A methionine on a short helix stands out in this site on large ribosomal subunit protein uL11 from *Thermobifida fusca*, offering a long hydrophobic side chain on a surface rich in glycine and proline. The starting design, a 63-residue minibinder, laid two helices across that surface. All structures and binding outcomes described here came from computation, and none was measured.

Target sequence: MPPKKKLAAVVKVQLPAGQATPAPPVGTALGPHGVNIMEFCKQYNAATESQRGNIIPVEISIYEDRSFSFVTKTPPAPALILKAAGLEKGASTPSRSVAGSITRDQVREIAQTKLPDLNTTSLEAAEKIIAGTARSMGIEVK

Starting binder: PTFAELMVIYDDLRRRAYRAKQRYGIGSRQFKRVHARYLRIGMMAWRAYLREERERRGERHHQ

Computed backbone of the complex, before any changes:
């Protein structure tokens, strides 16, 4: 196993999706730790672009070499699948099919996103889990 | 100034702020002053980044 970086701090903030900037609270939360706030803002905004309009809780892990990683609160796999199928509002689904369909490329993307949460060691296994979940909710995988 | 030029200044201030925190503490005047500059340069760099991204994408629609 490769050695893991040592954790120096954990910072939790809630930020508007796609709209993080180096201003407070991001700058004041991250600045004392010496991390690259610009890089965080770029990565966070890219990761949350599709969720704009929402406030996203984010947990930022800061390592002793002043690097970082972060985790946003990700919707459960069913919610990600609905979003990929184009159903942002499927609560009262009046449609003829439950949601529609997603492609195998979309399944792969969701699987990569959820891989740390799926407690599996391979992307192929993660894809299978995501595809199974989609089929169980009536969404076709093309 | 360009994003690249501002990032040179920003990275220097980031290192100086971190050293000031380690040496004098987060509540110290030494840290607070350099950290304030660091945040101001950070916002300037972020605005330059966004401006340059916009210019790359949408040059003028534009004739």
């Amino acid at each position: 196993m490769p050695p893991k970086k040592k954790l120096a701090a954990v910072v939790k903030v809630q930020l508007p999706a796609g709209q993080a900037t180096p201003a407070p609270p991001v700058g004041t939360a991250l600045g004392p730790h010496g991390v690259n706030i610009m890089e965080f803002c770029k990565q966070y905004n890219a990761a949350t672009e599709s969720q704009r309009g929402n406030i996203i809780p984010v947990e930022i892990s800061i390592y002793e070499d002043r690097s970082f990683s972060f985790v946003t609160k990700t919707p459960p796999a069913p919610a990600l699948i609905l979003k990929a199928a184009g159903l942002e509002k499927g609560a009262s689904t009046p449609s003829r099919s439950v949601a529609g369909s997603i492609t195998r490329d979309q399944v792969r993307e969701i699987a990569q996103t959820k891989l740390p949460d799926l407690n599996t060691t391979s992307l192929e296994a993660a894809e299978k889990i995501i595809a199974g979940t989609a089929r169980s909710m009536g969404i076709e995988v093309k | 100034p360009t994003f690249a030029e501002l990032m040179v200044i920003y990275d220097d201030l980031r290192r100086r702020a971190y050293r000031a925190k380690q040496r004098y503490g987060i509540g110290s005047r030494q840290f607070k002053r350099v950290h304030a500059r660091y945040l101001r340069i950070g916002m300037m760099a972020w605005r330059a980044y966004l401006r340059e991204e916009r210019e790359r994408r949408g040059e003028r629609h534009h004739q």

Each variant was made from, and compared with, the best design so far, called the baseline. Mutations always refer to the binder.

## Variant 1: M7Y and M43T

Together, M7Y in helix 1 and M43T in helix 2 left predicted affinity about the same. Tyrosine kept the contact with target M38 and added a hydrogen bond to target N36, while the shorter threonine gave up most of the packing against target T21, P22 and A23. A gain may have offset a loss, and neither mutation was kept.

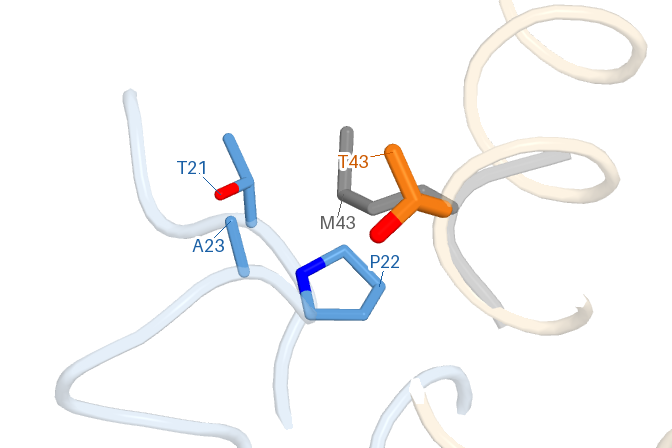
M43T beside target T21, P22 and A23, with the old side chain in gray, the new one in orange and target residues in blue. In every panel, a dashed line is a polar contact in that particular model; a bond that most other predictions lack is treated as absent in the text.

## Variant 2: Y38R

With Y38R in helix 2, the binder was predicted to bind far more weakly. The tyrosine had rested against target I37 and hydrogen-bonded to the backbone of target V35. The arginine variant could not be placed reliably, suggesting that a flexible, charged chain was a poor substitute for the ring.

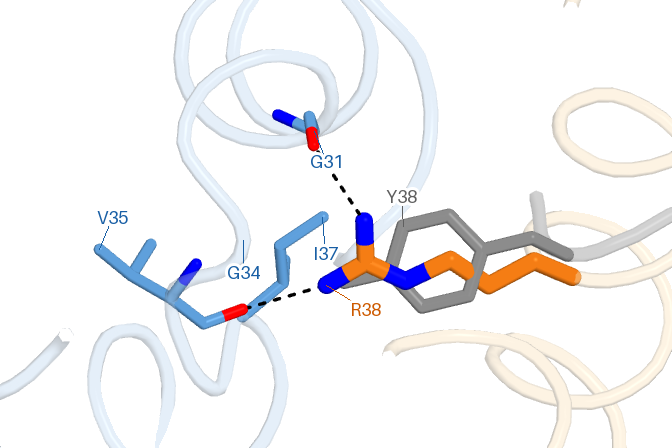
Y38R with target G31, G34, V35 and I37.

## Variant 3: R15E

The modelled interface improved with R15E in helix 1, which became the baseline. Arginine had made no lasting contact, whereas glutamate formed a salt bridge with target R66. Reversing the charge probably turned an unhelpful neighbour of R66 into a partner.

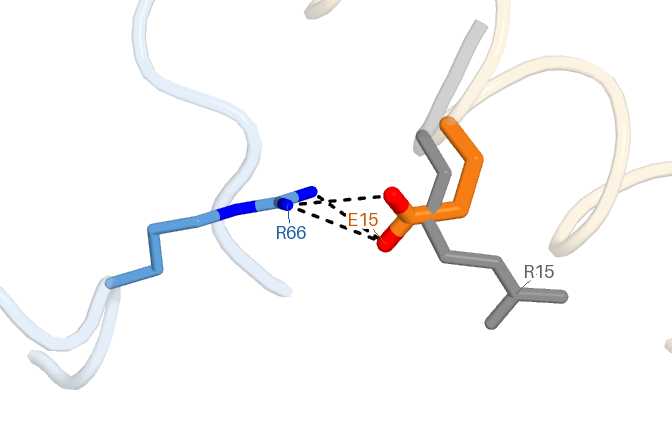
R15E and target R66.

## Variant 4: F31P

F31P in helix 2 was disfavored by the calculation. The ring's contact with target P32 disappeared, as did that of binder loop residue I26. Proline also lacks a backbone NH and may have distorted the helix.

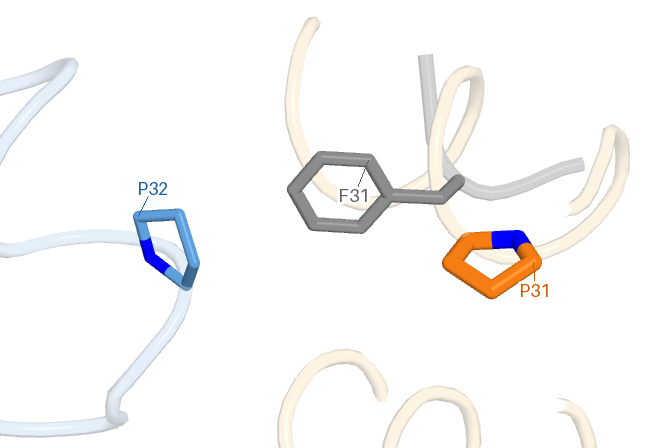
F31P near target P32.

## Variant 5: H61R

H61R, near the end of helix 2, made no appreciable difference to predicted binding. Neither side chain engaged the target consistently, and the histidine stayed.

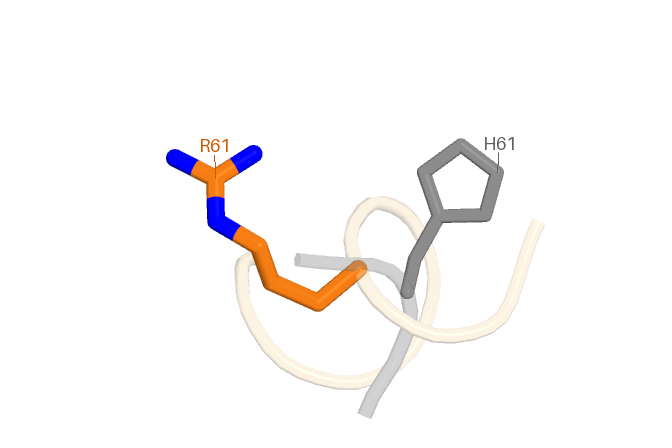
H61R, with no target residue near enough to draw.

## Variant 6: Y18E and W46M

Predicted affinity was lower with Y18E in helix 1 and W46M in helix 2. Glutamate still touched target R66 but lost the tyrosine's contacts with target H33 and G34. Methionine retained target P22, M38 and C41 but did not reach T21 or K42. Both mutations removed broad aromatic surfaces, so either could have been responsible.

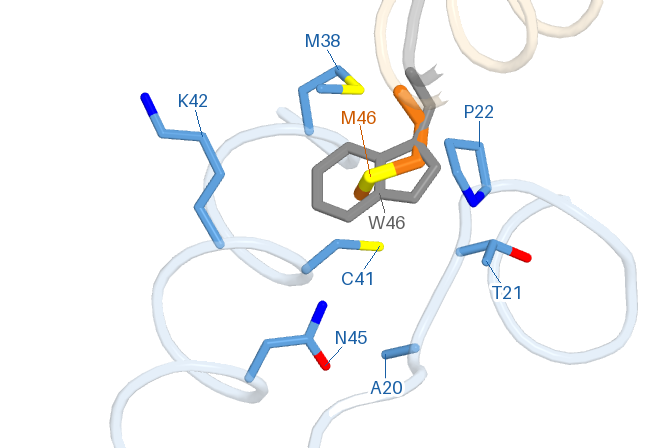
W46M among target T21, P22, M38, C41 and K42.

## Variant 7: G42Y

The G42Y variant, altered midway along helix 2, was predicted to bind far worse. Glycine had only grazed target P22 and M38, and with tyrosine no trustworthy arrangement of the complex emerged. The gap was probably too narrow for a ring.

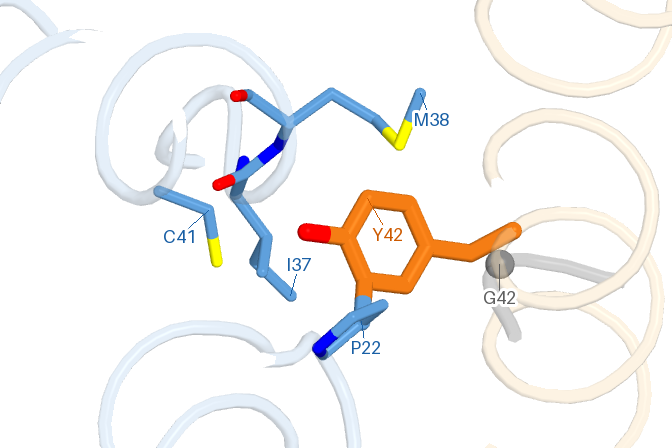
G42Y with target P22, I37, M38 and C41.

## Variant 8: Y18F

Y18F left the modelled interface about as good as before and was not adopted. Phenylalanine covered target H33, G34 and R66 just as tyrosine had, suggesting that the hydroxyl contributed little.

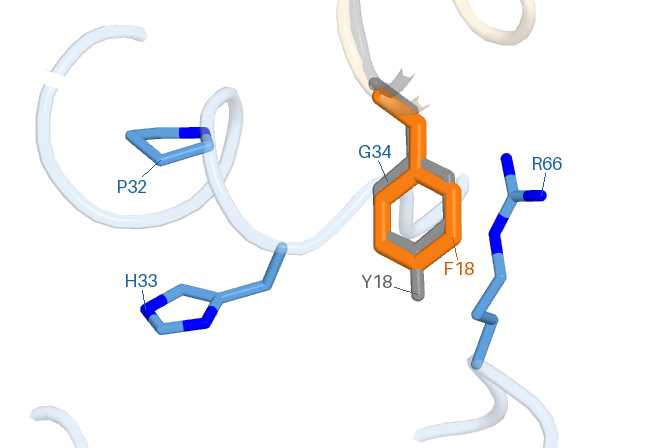
Y18F beside target P32, H33, G34 and R66.

## Variant 9: G42A

G42A was predicted to bind far more tightly and joined R15E in the baseline. Alanine's methyl group settled against target P22, which glycine had scarcely reached. Set beside the tyrosine result, this suggested a cavity with room for only a small group. Alanine also favors helices more than glycine does, which may have helped.

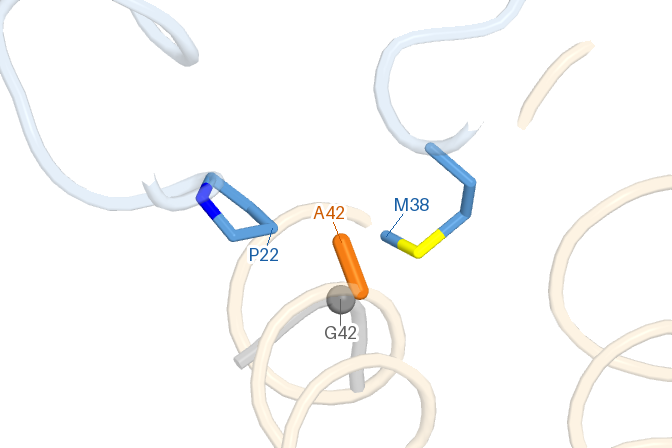
G42A with target P22 and M38.

## Variant 10: F3E

Predicted affinity held steady with F3E, early in helix 1. Phenylalanine had only brushed target M38 and K42, while glutamate lay against the first and formed a salt bridge with the second. Exposed salt bridges often gain little because water competes for the charges, which may apply here. The baseline was unchanged.

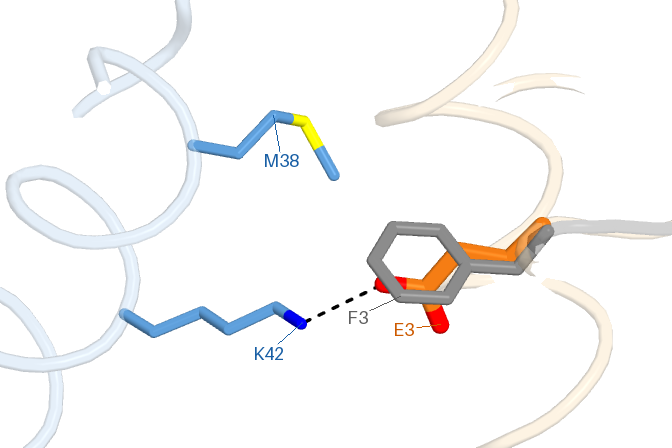
F3E near target M38 and K42.

## Variant 11: H35F and L39M

The calculation favored the helix 2 pair H35F and L39M, and both were carried forward. Phenylalanine extended the histidine's contact with target G31 to P32, while methionine lay on target G27 as leucine had. Binder Y38 gained contact with target G31 but lost its hydrogen bond to target V35. Nonpolar side chains plausibly suit this glycine and proline surface, though neither mutation was tested alone.

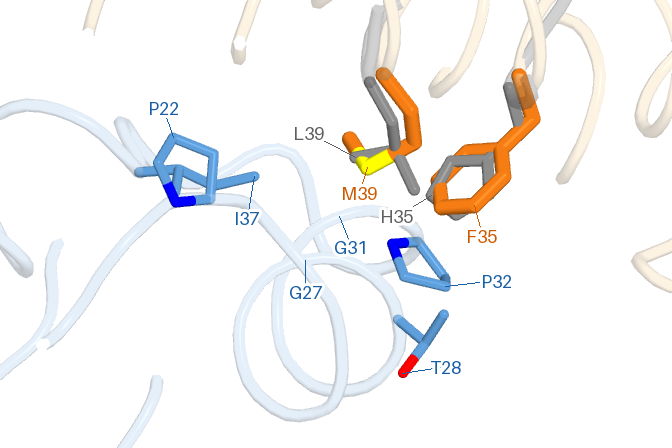
H35F and L39M facing target G27, T28, G31 and P32.

## Variant 12: K21M

K21M in helix 1 was predicted to bind about as well as the baseline, which kept its lysine. Methionine preserved the packing against target P32 without the hydrogen bond to its backbone, so that bond appeared dispensable.

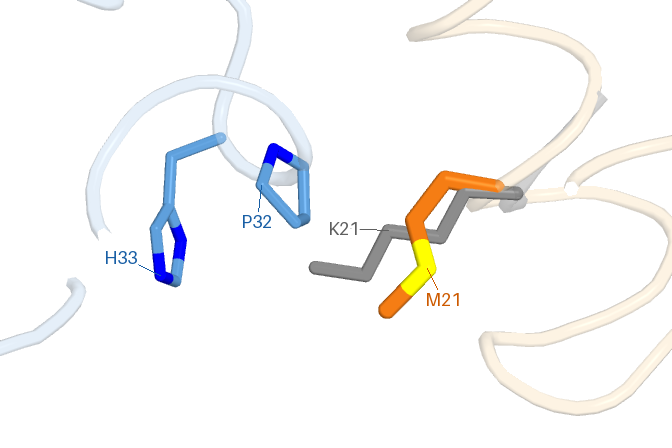
K21M beside target P32 and H33.

## Variant 13: F3Y

The calculation was indifferent to F3Y, and it was not retained. Tyrosine hydrogen-bonded to target K42, which phenylalanine had hardly touched. As with glutamate, a polar contact at this edge seemed to be worth little.

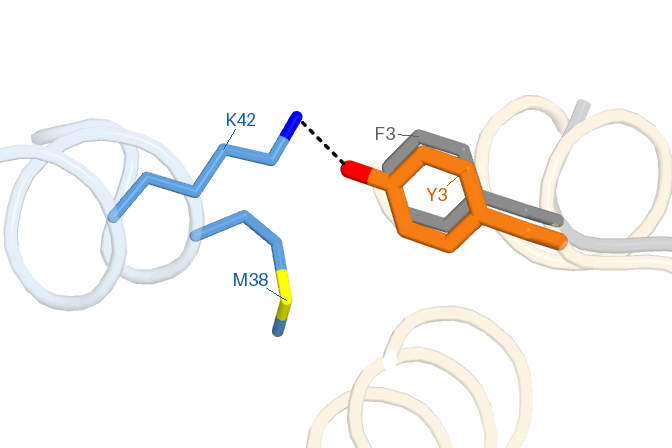
F3Y near target M38 and K42.

## Variant 14: M39T

The modelled interface deteriorated with M39T. Methionine had reached target G27, but threonine made no stable contact. Because glycine has no side chain to meet it halfway, the binder probably had to supply the length.

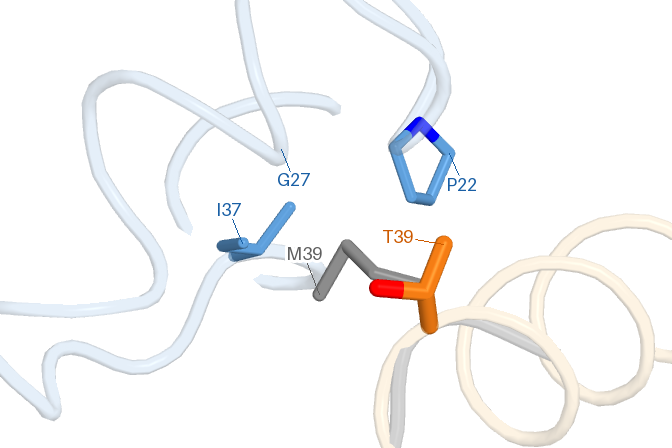
M39T with target P22, G27 and I37.

## Variant 15: V34I

V34I in helix 2 had essentially no effect on predicted affinity and was set aside. Neither valine nor the larger isoleucine maintained contact with the target.

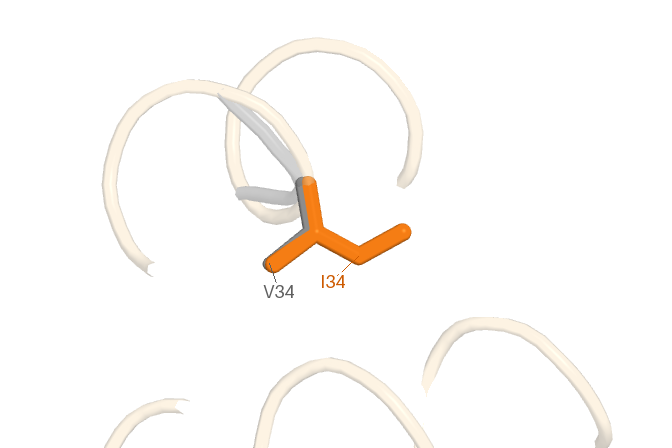
V34I, with no target residue within drawing range.

## Variant 16: F35Y

With F35Y, the binder was predicted to bind more weakly. Tyrosine added hydrogen bonds to the backbone of target G27 and T28 and still met G31, but it lost target P32. Binder K21 also lost its hydrogen bond to that proline. The new bonds apparently did not repay these losses and the cost of stripping water from a hydroxyl.

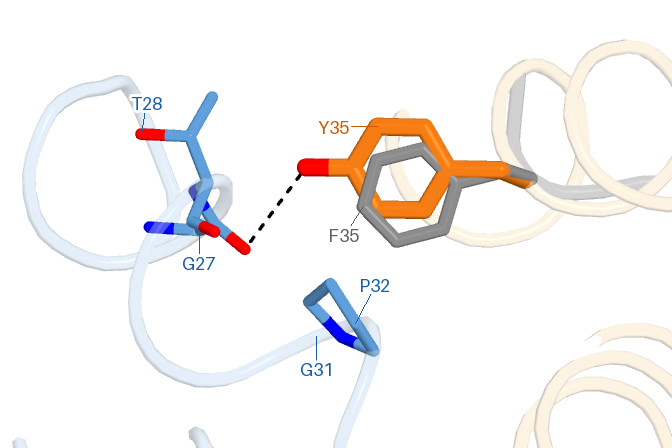
F35Y facing target G27, T28, G31 and P32.

## Variant 17: M7K

Predicted binding was much the same with M7K, so the methionine remained. Lysine largely let go of target M38, but binder F3 gained contact with it, and binder Y10 added hydrogen bonds to target N36 and the M38 backbone. These neighbours may have compensated.

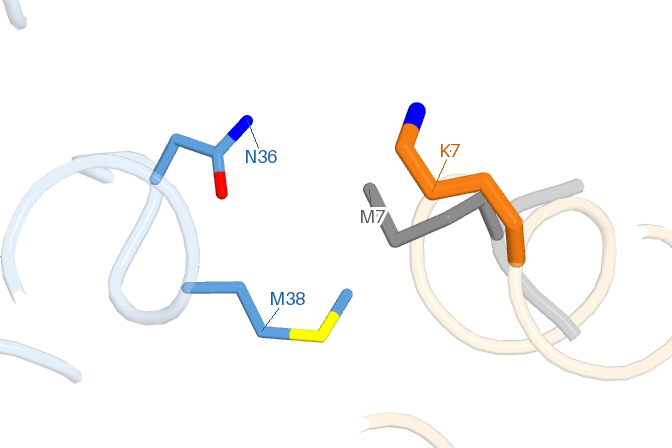
M7K beside target N36 and M38.

## Variant 18: Y10H and A42G

Combining Y10H in helix 1 with A42G lowered predicted affinity. Histidine still touched target M38 but lost the hydrogen bond to the backbone of target I37, and binder R14 lost its bond to target G34. Glycine gave up the close fit against target P22. Given variant 9, that reversal could explain the decline by itself, leaving the effect of Y10H unresolved.

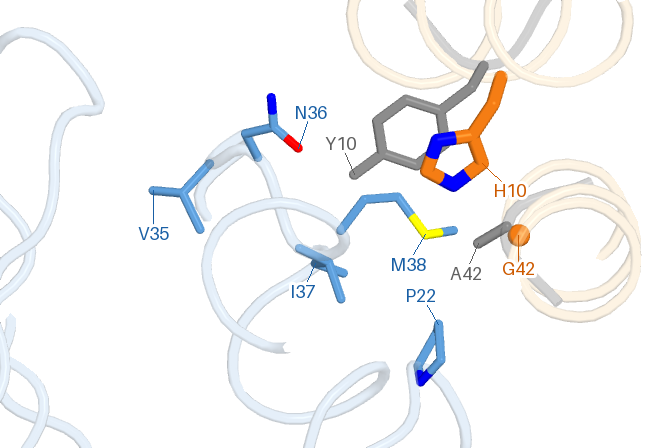
Y10H and A42G with target P22, N36, I37 and M38.

## Variant 19: M39S and M43Y

The variant carrying M39S and M43Y was predicted to bind worse. Serine lost the contact with target G27, and tyrosine only skimmed target P22, where methionine had covered both P22 and A23. The serine result resembled M39T, but the two mutations' shares could not be separated.

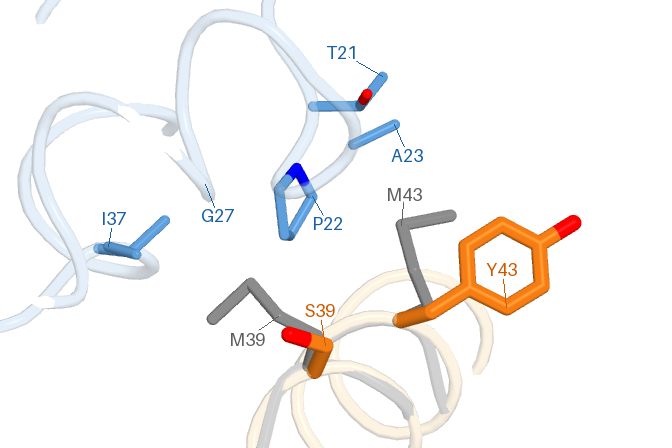
M43Y and M39S near target T21, P22, A23, G27 and I37.

## The final design

The best design was variant 11, carrying R15E, H35F, L39M and G42A. It was predicted to bind far more tightly than the start, and its interface was modelled with confidence.

Final binder: PTFAELMVIYDDLRERAYRAKQRYGIGSRQFKRVFARYMRIAMMAWRAYLREERERRGERHHQ

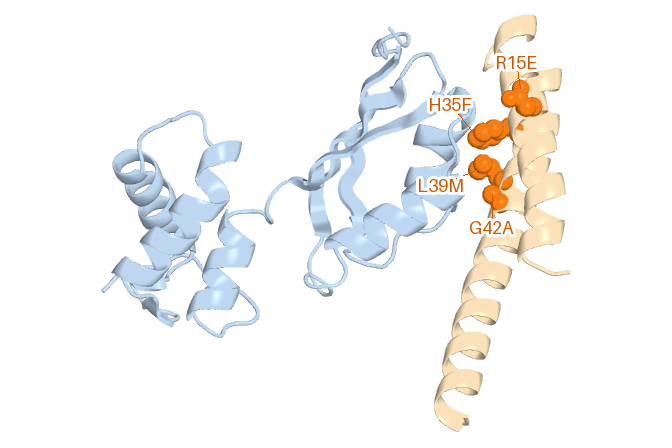
The final complex, with the target in pale blue, the binder in pale orange and side chains that differ from the start as orange spheres.

## What this target wants

The predictions favored a closely fitted, largely nonpolar face on binder helix 2. Binder F31 and F35 covered target P32, Y38 lay against target G31 and I37, and a long side chain at binder position 39 reached target G27. Around target P22, the preferred design placed a small alanine at position 42 beside M43 and the broad ring of W46, although those last two were never mutated alone.

On helix 1, the predictions favored glutamate at position 15, opposite target R66. Either tyrosine or phenylalanine served at position 18, while binder Y10 and R14 hydrogen-bonded to the target backbone. The substitutions tried at binder positions 3, 7, 21, 34 and 61 mattered little.

The calculations argued against glycine or a bulky ring at binder position 42, arginine at 38, proline at 31, short polar residues at 39 and tyrosine at 35. Overall, they rewarded snug packing and one well-placed charge more reliably than extra hydrogen bonds.